Mutating a minibinder against a Xanthomonas DUF4189 protein

The target was a DUF4189 domain-containing protein from Xanthomonas.

Target sequence: MKLIKYFSYLAMLLPFHAMGEGRCPPGFVPIGGQGAEGCAPIGGSSTSMPQPTGHWEKRWGAIALEDGEGGAVGVSAGKKSRRDAVGEAVNLCEKTGVSCKTFVYFNQCAALAWPGRPEHGRIIRQGAEKLQQAESLALEKCNNGGDNDCKIVYSACSYPEFRRY

Starting binder: QEFGFSGFSLSQKKALASLLEQAIENGGSDPRHVLSTLEKVDDKDLRAIVERIRKEGKEDPKAILEEVLKLVRAEIKREQ

Backbone model:
Amino acid sequence: MKLIKYFSYLAMLLPFHAMGEGRCPPGFVPIGGQGAEGCAPIGGSSTSMPQPTGHWEKRWGAIALEDGEGGAVGVSAGKKSRRDAVGEAVNLCEKTGVSCKTFVYFNQCAALAWPGRPEHGRIIRQGAEKLQQAESLALEKCNNGGDNDCKIVYSACSYPEFRRY
Amino acid sequence: QEFGFSGFSLSQKKALASLLEQAIENGGSDPRHVLSTLEKVDDKDLRAIVERIRKEGKEDPKAILEEVLKLVRAEIKREQ
């Protein structure tokens, strides 16, 4: 009898099925995603508990930029893997035979700011959760504490995609 | 004569041309988004160019970018 009681208690604490999202009181299950703190009752057979209908897949992007003063650039967005994002951006950047370095991002946006006055301005590759944030931060850093006539020459978002089962 | 891109440095024009080429070839970027980014640039000559191209009946983002690229390349060549 005591072992059955402990198994029942342990069965209610099968947190690996809760995906580590958070903990609900006994008789409740987590609902929502990404650490959302919602609980719904574990009712009888008439409980209309939502079932997962799919999952979010990462999406990647990259901005490759030439080492040195040539200014070659290559970009990618919305790729299913880091390798595909980096590979495409590098291939586009290195078309003329130069060497390029990558800035990689996933599940967010990125912006590329380019100075009109290169002596004090900086080429900036900036990620952020929102496009406008990435653009504003890129311009601010590109101007480098002054007015260097910076412009956004590229921006993109590589937001996750929902895939149904 | 100095129509378009007067607010862009030669370095900025070259970067823009490279990025336009990639968007037109569907390499690394969506033409619709690239066009939207161009329209947000604080440069009245660029906005006027895009508006003129649209008034000429070109609504496809890729076709608009092709015309912008042609103009940018002409400006780069003139300055070199």

All structures and binding effects described here were computed, and none was measured.

Design 1. F8L+E25Q, placed in the starting binder, left predicted binding about where it was. Both mutations were in loops. Leucine rested against target K151 as phenylalanine had, so that contact did not seem to need a ring. Glutamine gave up the salt bridge from binder E25 to target K95 and only grazed the lysine. The starting sequence remained the working design.

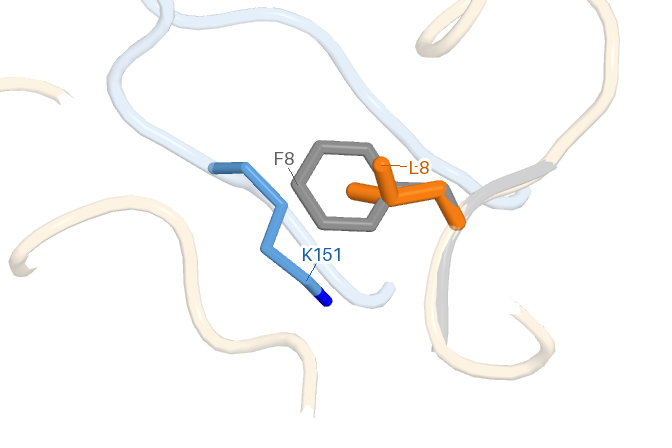
F8L beside target K151, with the old side chain in gray, the new one in orange and target residues in blue. Each close-up shows one of several predicted models, with close polar atoms joined by dashes; a bond that most other predictions lack is treated as absent in the text.

Design 2. Here was the deal with Q12N+Q22K: it was predicted to bind far worse. Both glutamines sat in the binder's first helix. Q12 had hydrogen-bonded to the backbone of target W114 and D149 while packing against W114, P115, G116 and K151. Q22 had bonded to the backbone of target V73 and V75 and leaned on L92. The mutant could not be placed on the target reliably, so its contacts were unknown. Shortening one amide and swapping the other for a charge may have disturbed both patches. The pair was dropped.

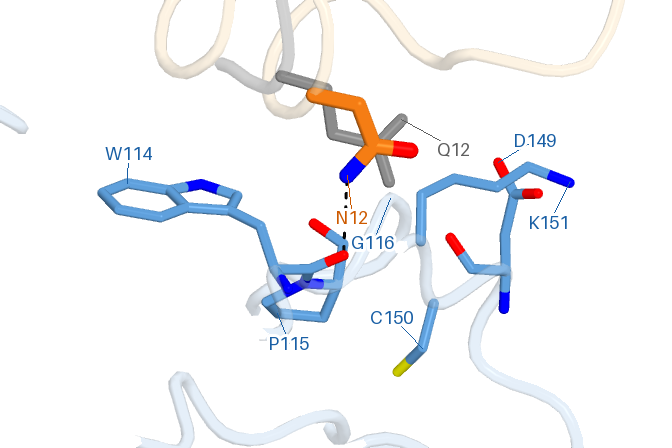
Q12N with target W114, P115, G116, D149 and K151.

Design 3. Introducing Q22W+D42F sharply decreased predicted affinity. Tryptophan kept the hydrogen bond to target V75 and packed against V75, L92 and Y154, but lost the bond to V73. The binder shifted, and its H33 came away from target S155. Binder loop position 42 made no lasting contact before or after, so I suspected the bulky indole, which lacks glutamine's ability to both donate and accept hydrogen bonds. Neither mutation was kept.

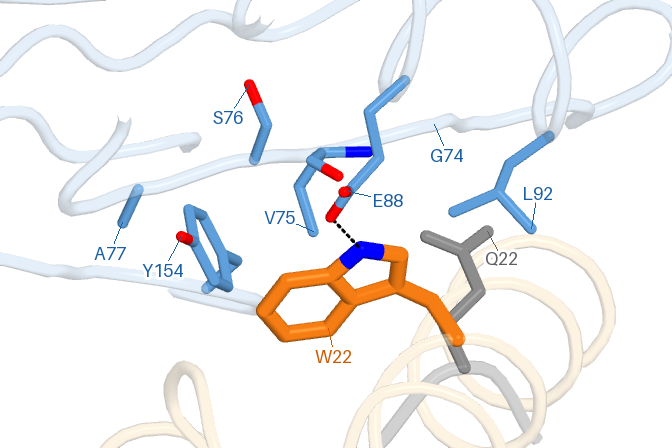
Q22W among target residues including V75, L92 and Y154.

Design 4. Modelled binding after E25S was on par with that of the working design. The short serine lost the salt bridge to target K95 and found no other partner. Together with E25Q, this suggested that the bridge contributed little, as is common for charge pairs exposed to water. E25 stayed.

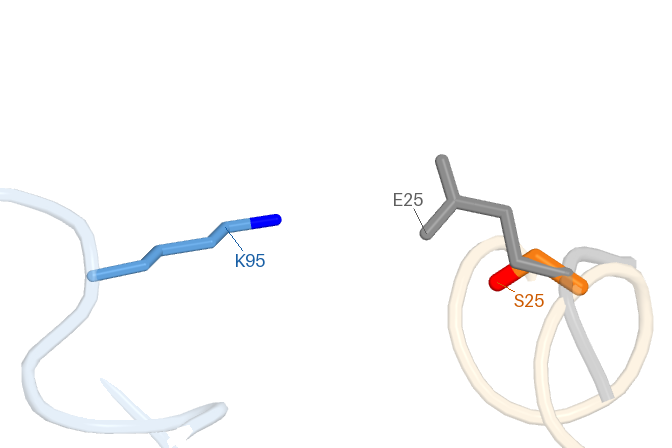
E25S and target K95.

Design 5. E25Y+D42Y, when placed in the working design, left predicted binding essentially unchanged. Neither tyrosine settled against the target, and the K95 bridge again went without apparent cost. Tolerance of an aromatic at binder position 42 also pointed toward Q22W as the trouble in design 3. The tyrosines were not carried forward.

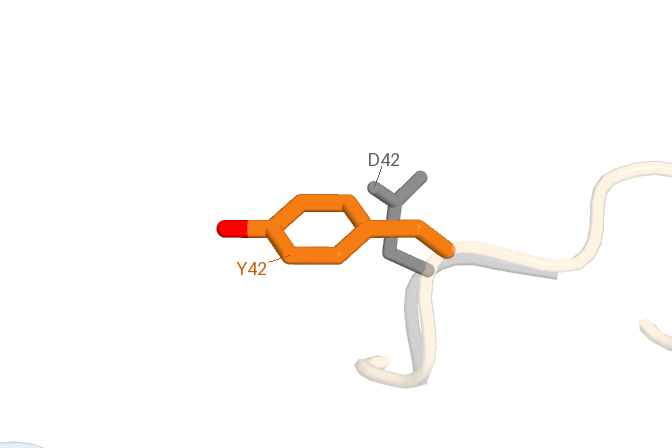
D42Y, with no target residue close enough to be drawn.

Design 6. The T37N variant was predicted to bind the target better. In the binder's second helix, threonine had packed against target Y154 and hydrogen-bonded to S155. Asparagine bonded to the backbone of S155 instead, while the Y154 contact and binder H33's packing on S155 were lost. An amide pairs well with exposed strand backbone, which plausibly outweighed the lost packing. This became the working design.

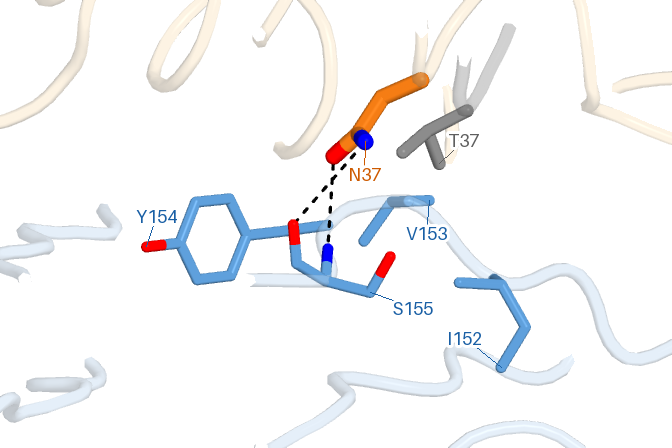
T37N alongside target I152, V153, Y154 and S155.

Design 7. Introducing V72I left computed affinity about the same. Binder position 72 lay in the fourth helix, and neither side chain had a steady contact with the target, so the extra methyl group had nothing there to act on. Valine stayed.

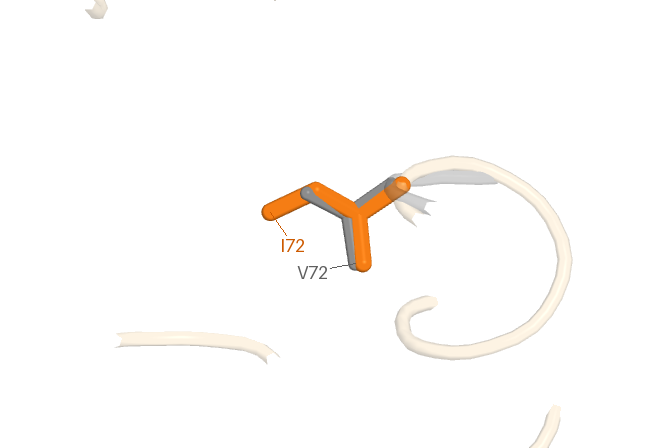
Binder V72I, with no target residue near enough to show.

Design 8. Predicted binding after S29M was worse than that of the working design. The binder's loop serine had only brushed target V75, whereas methionine packed against V75 and Y154, and binder N26 gained contact with target L92. Those additions did not explain the decline, though the loop may simply have preferred a small residue. S29 was retained.

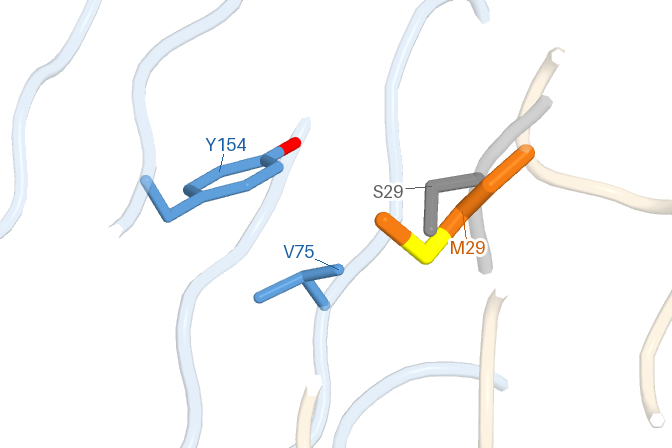
S29M next to target V75 and Y154.

Design 9. Q22R+E25R shifted predicted binding strongly for the worse. R22 kept the hydrogen bond to target V73 and added one to the backbone of L92, but lost the V75 bond and the packing on G74. R25 put a positive charge beside target K95, turning attraction into likely repulsion. Binder H33 also lost its bond to target S155. Either arginine could have hurt, although every replacement of Q22 had come with a large predicted loss. Both were discarded.

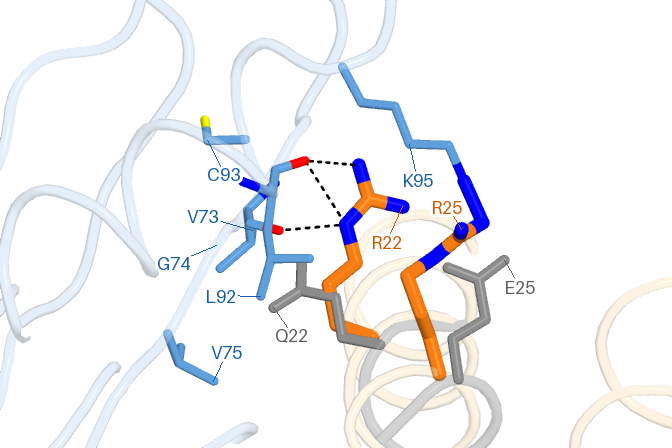
Q22R+E25R with target V73, G74, V75, L92 and K95.

Design 10. As for F8M+G28A, it was predicted to bind about as well as the working design. Methionine lay against target K151, as phenylalanine and leucine had. In the loop after the binder's first helix, alanine traded glycine's backbone hydrogen bond to target E88 for packing on L92. Binder N37 picked up target Y154 and binder D42 made a backbone bond to K151, without a net benefit. Neither mutation was adopted.

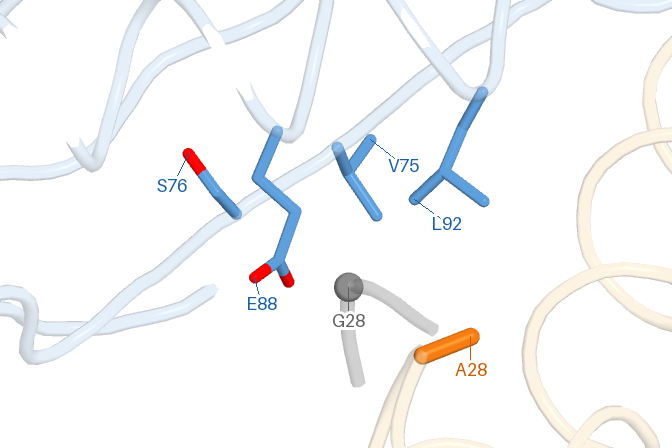
G28A near target V75, S76, E88 and L92.

Design 11. Introducing S9A+S11A decreased predicted affinity. Binder loop position 9 still packed against target G116. At the start of the first helix, however, S11 had hydrogen-bonded to target W114, and alanine hardly reached it. Losing that hydroxyl was the likelier cause, although serines near a helix's start can also stabilize the helix, and the two mutations were not separated. Both serines stayed.

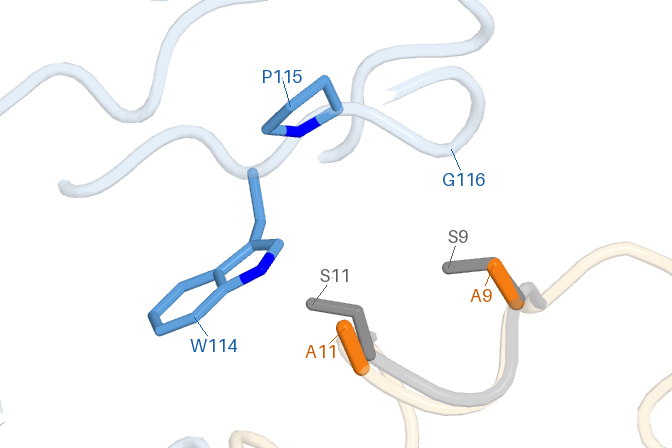
S9A+S11A with target W114, P115 and G116.

Design 12. Modelled binding after G7P+D42A was worse than that of the working design. Proline preserved the backbone hydrogen bond from binder position 7 to target K151, and alanine gave up only a glancing contact with that lysine. Elsewhere, binder Q22 lost its packing on target G74, while binder N37 and V41 gained contacts. These changes offered no clear explanation, though proline may have restricted a loop that needed glycine's flexibility. The pair was dropped.

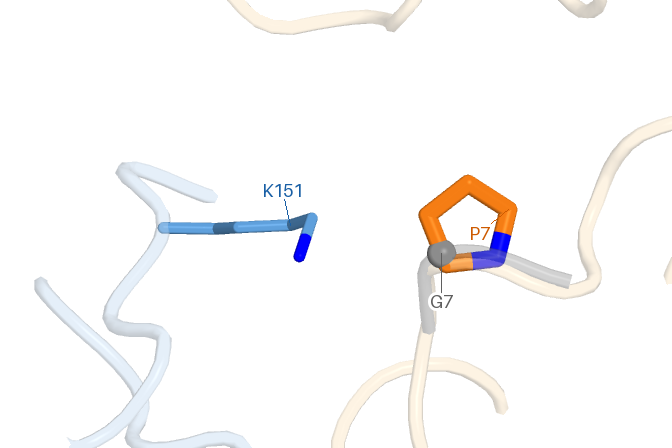
G7P beside target K151.

Design 13. Q12L, placed in the working design, left predicted binding about where it was. Leucine could not make glutamine's hydrogen bonds to target W114 and D149, but it packed against W114, K151 and V153. Binder S9 and A15 gained hydrogen bonds to the backbone of target G116 and G71, respectively, while binder G7 lost its bond to K151. Hydrophobic packing and the new bonds apparently made up for the losses, so the amide was not essential here. Q12 stayed.

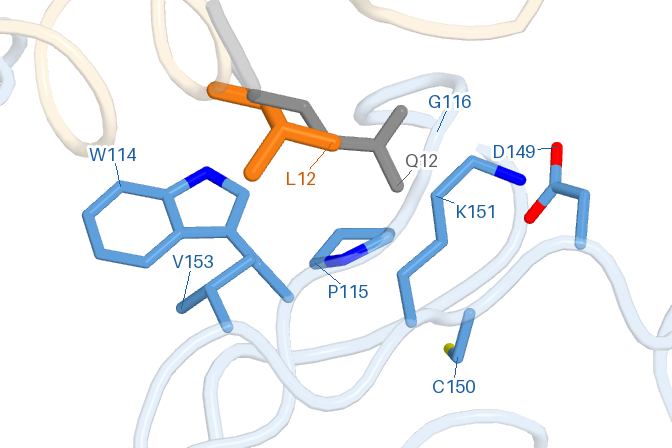
Q12L among target residues including W114, D149, K151 and V153.

Design 14. Here was how N26K+H33N fared: it was predicted to bind better. Binder loop position 26 had no steady target contact in either form. In the second helix, N33 kept histidine's hydrogen bond to the backbone of target S155 and its packing on A156. The visible gain was at binder N37, which added packing on target Y154 and S155 and a further hydrogen bond to S155, while binder Q22 lost contact with target G74. The smaller residue at 33 may have let the helix sit closer, but a contribution from K26 could not be excluded. Both entered the working design.

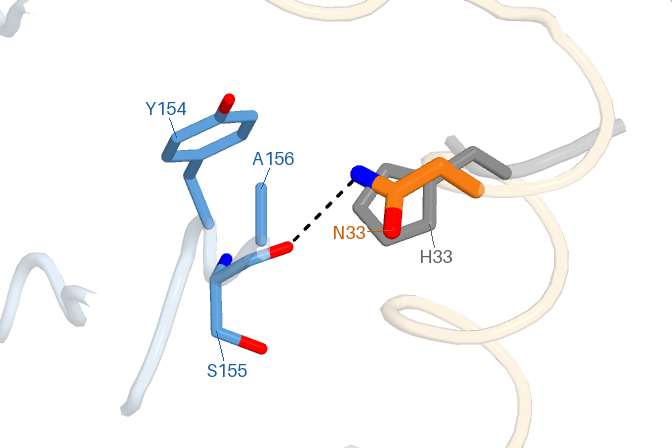
H33N with target Y154, S155 and A156.

Design 15. Introducing Q12R+S29N greatly decreased predicted affinity. Arginine kept the backbone bonds to target W114 and D149 and added a salt bridge to D149. But it also brought its charge close to target K151 and lost the packing on P115 and G116, and binder G7 lost its bond to K151. Since neutral leucine had been tolerated, charge repulsion was a reasonable suspect. N29 lost serine's faint contact with target V75 and could have shared the blame, given the result with S29M. Neither was kept.

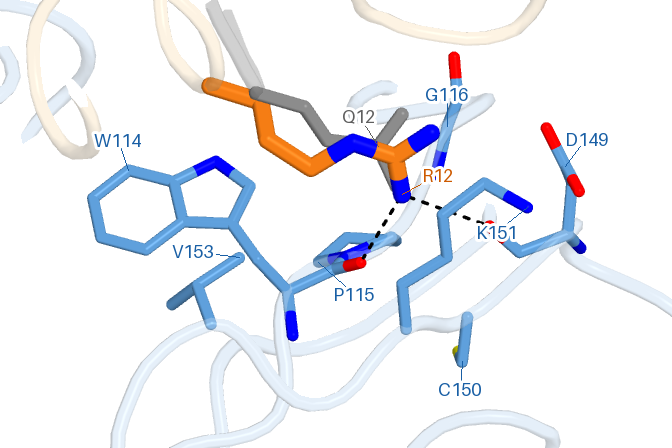
Q12R among target residues including W114, D149 and K151.

Design 16. Predicted binding after S18Q+V41I was better than that of the working design. By this stage, S18 in the binder's first helix barely reached target V73. The longer glutamine hydrogen-bonded to the backbone of target G71 and V73 and packed against A72 and V73. In the loop after the second helix, isoleucine packed against target K151, which valine had only skimmed. Extra reach plausibly helped at both sites, though neither mutation was tested alone. Both joined the working design.

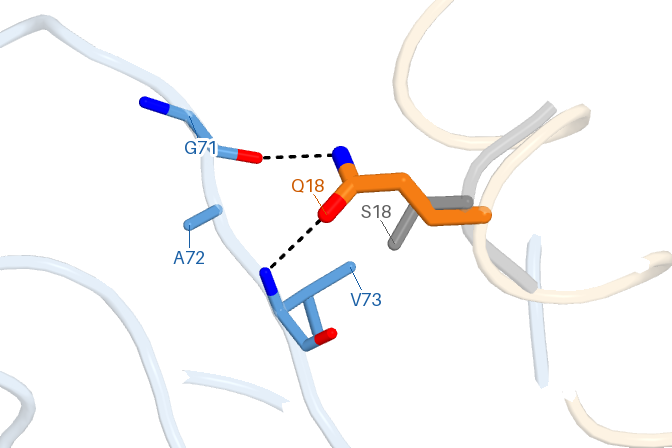
S18Q with target G71, A72 and V73.

Design 17. D43E+V72I, when placed in the working design, left predicted binding much as it was. Binder loop residue D43 had scarcely met target K151. Glutamate packed against it and formed a salt bridge, but also approached the negative target D149, so attraction and repulsion may have cancelled. Binder I72 again made no steady target contact. The pair was not adopted.

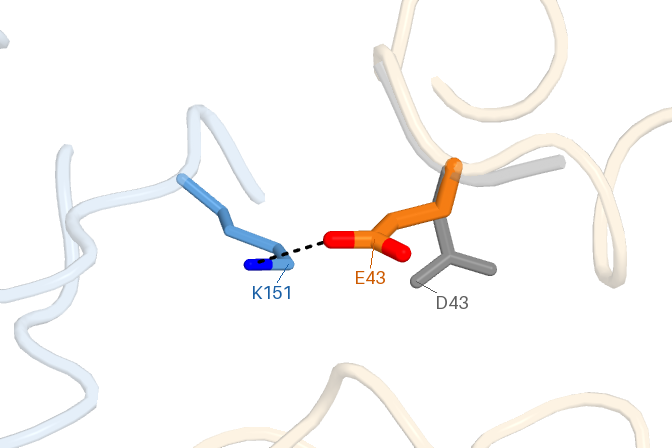
D43E and target K151.

The best binder was design 16, which carried S18Q+N26K+H33N+T37N+V41I and was predicted to bind far better than the starting sequence.

Final binder: QEFGFSGFSLSQKKALAQLLEQAIEKGGSDPRNVLSNLEKIDDKDLRAIVERIRKEGKEDPKAILEEVLKLVRAEIKREQ

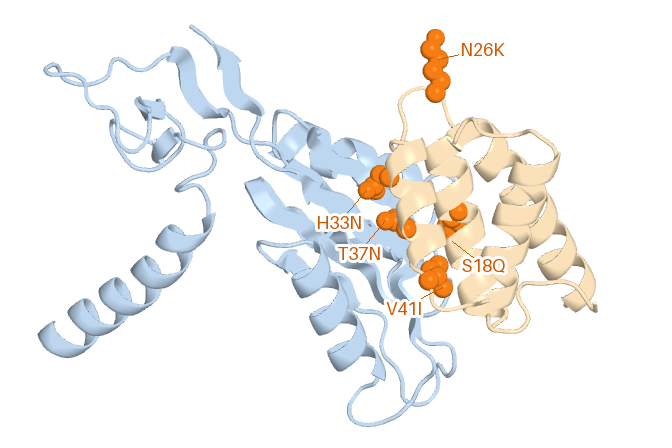
The final complex, with the target in pale blue, the binder in pale orange and side chains that differ from the start as orange spheres.

Overall, the predictions favored neutral amides that could reach the target's exposed backbone. On the binder's first helix, that meant Q18 against target G71 and V73, and Q22 against V73 and V75. On the second, it meant N33 and N37 against target S155. Binder position 12 accepted glutamine or leucine beside target W114 and K151, and the models favored keeping the neighboring serines, with S11 bonding to W114.

Nonpolar side chains filled in around these bonds: binder A15 on target W114, L19 on V73, V75, V153 and Y154, and F8 and I41 on K151. Position 8 also tolerated leucine or methionine. Binder K40 paired with target E135, but neither it, A15 nor L19 was varied.

The predictions gave little reward for the salt bridges at binder positions 25 and 43. They argued against replacing Q22 with a bulky or positive residue, putting positive charge near target K151 or K95, enlarging S29, or putting proline at position 7. Except for S29M, those warnings came from paired mutations and remained inferences.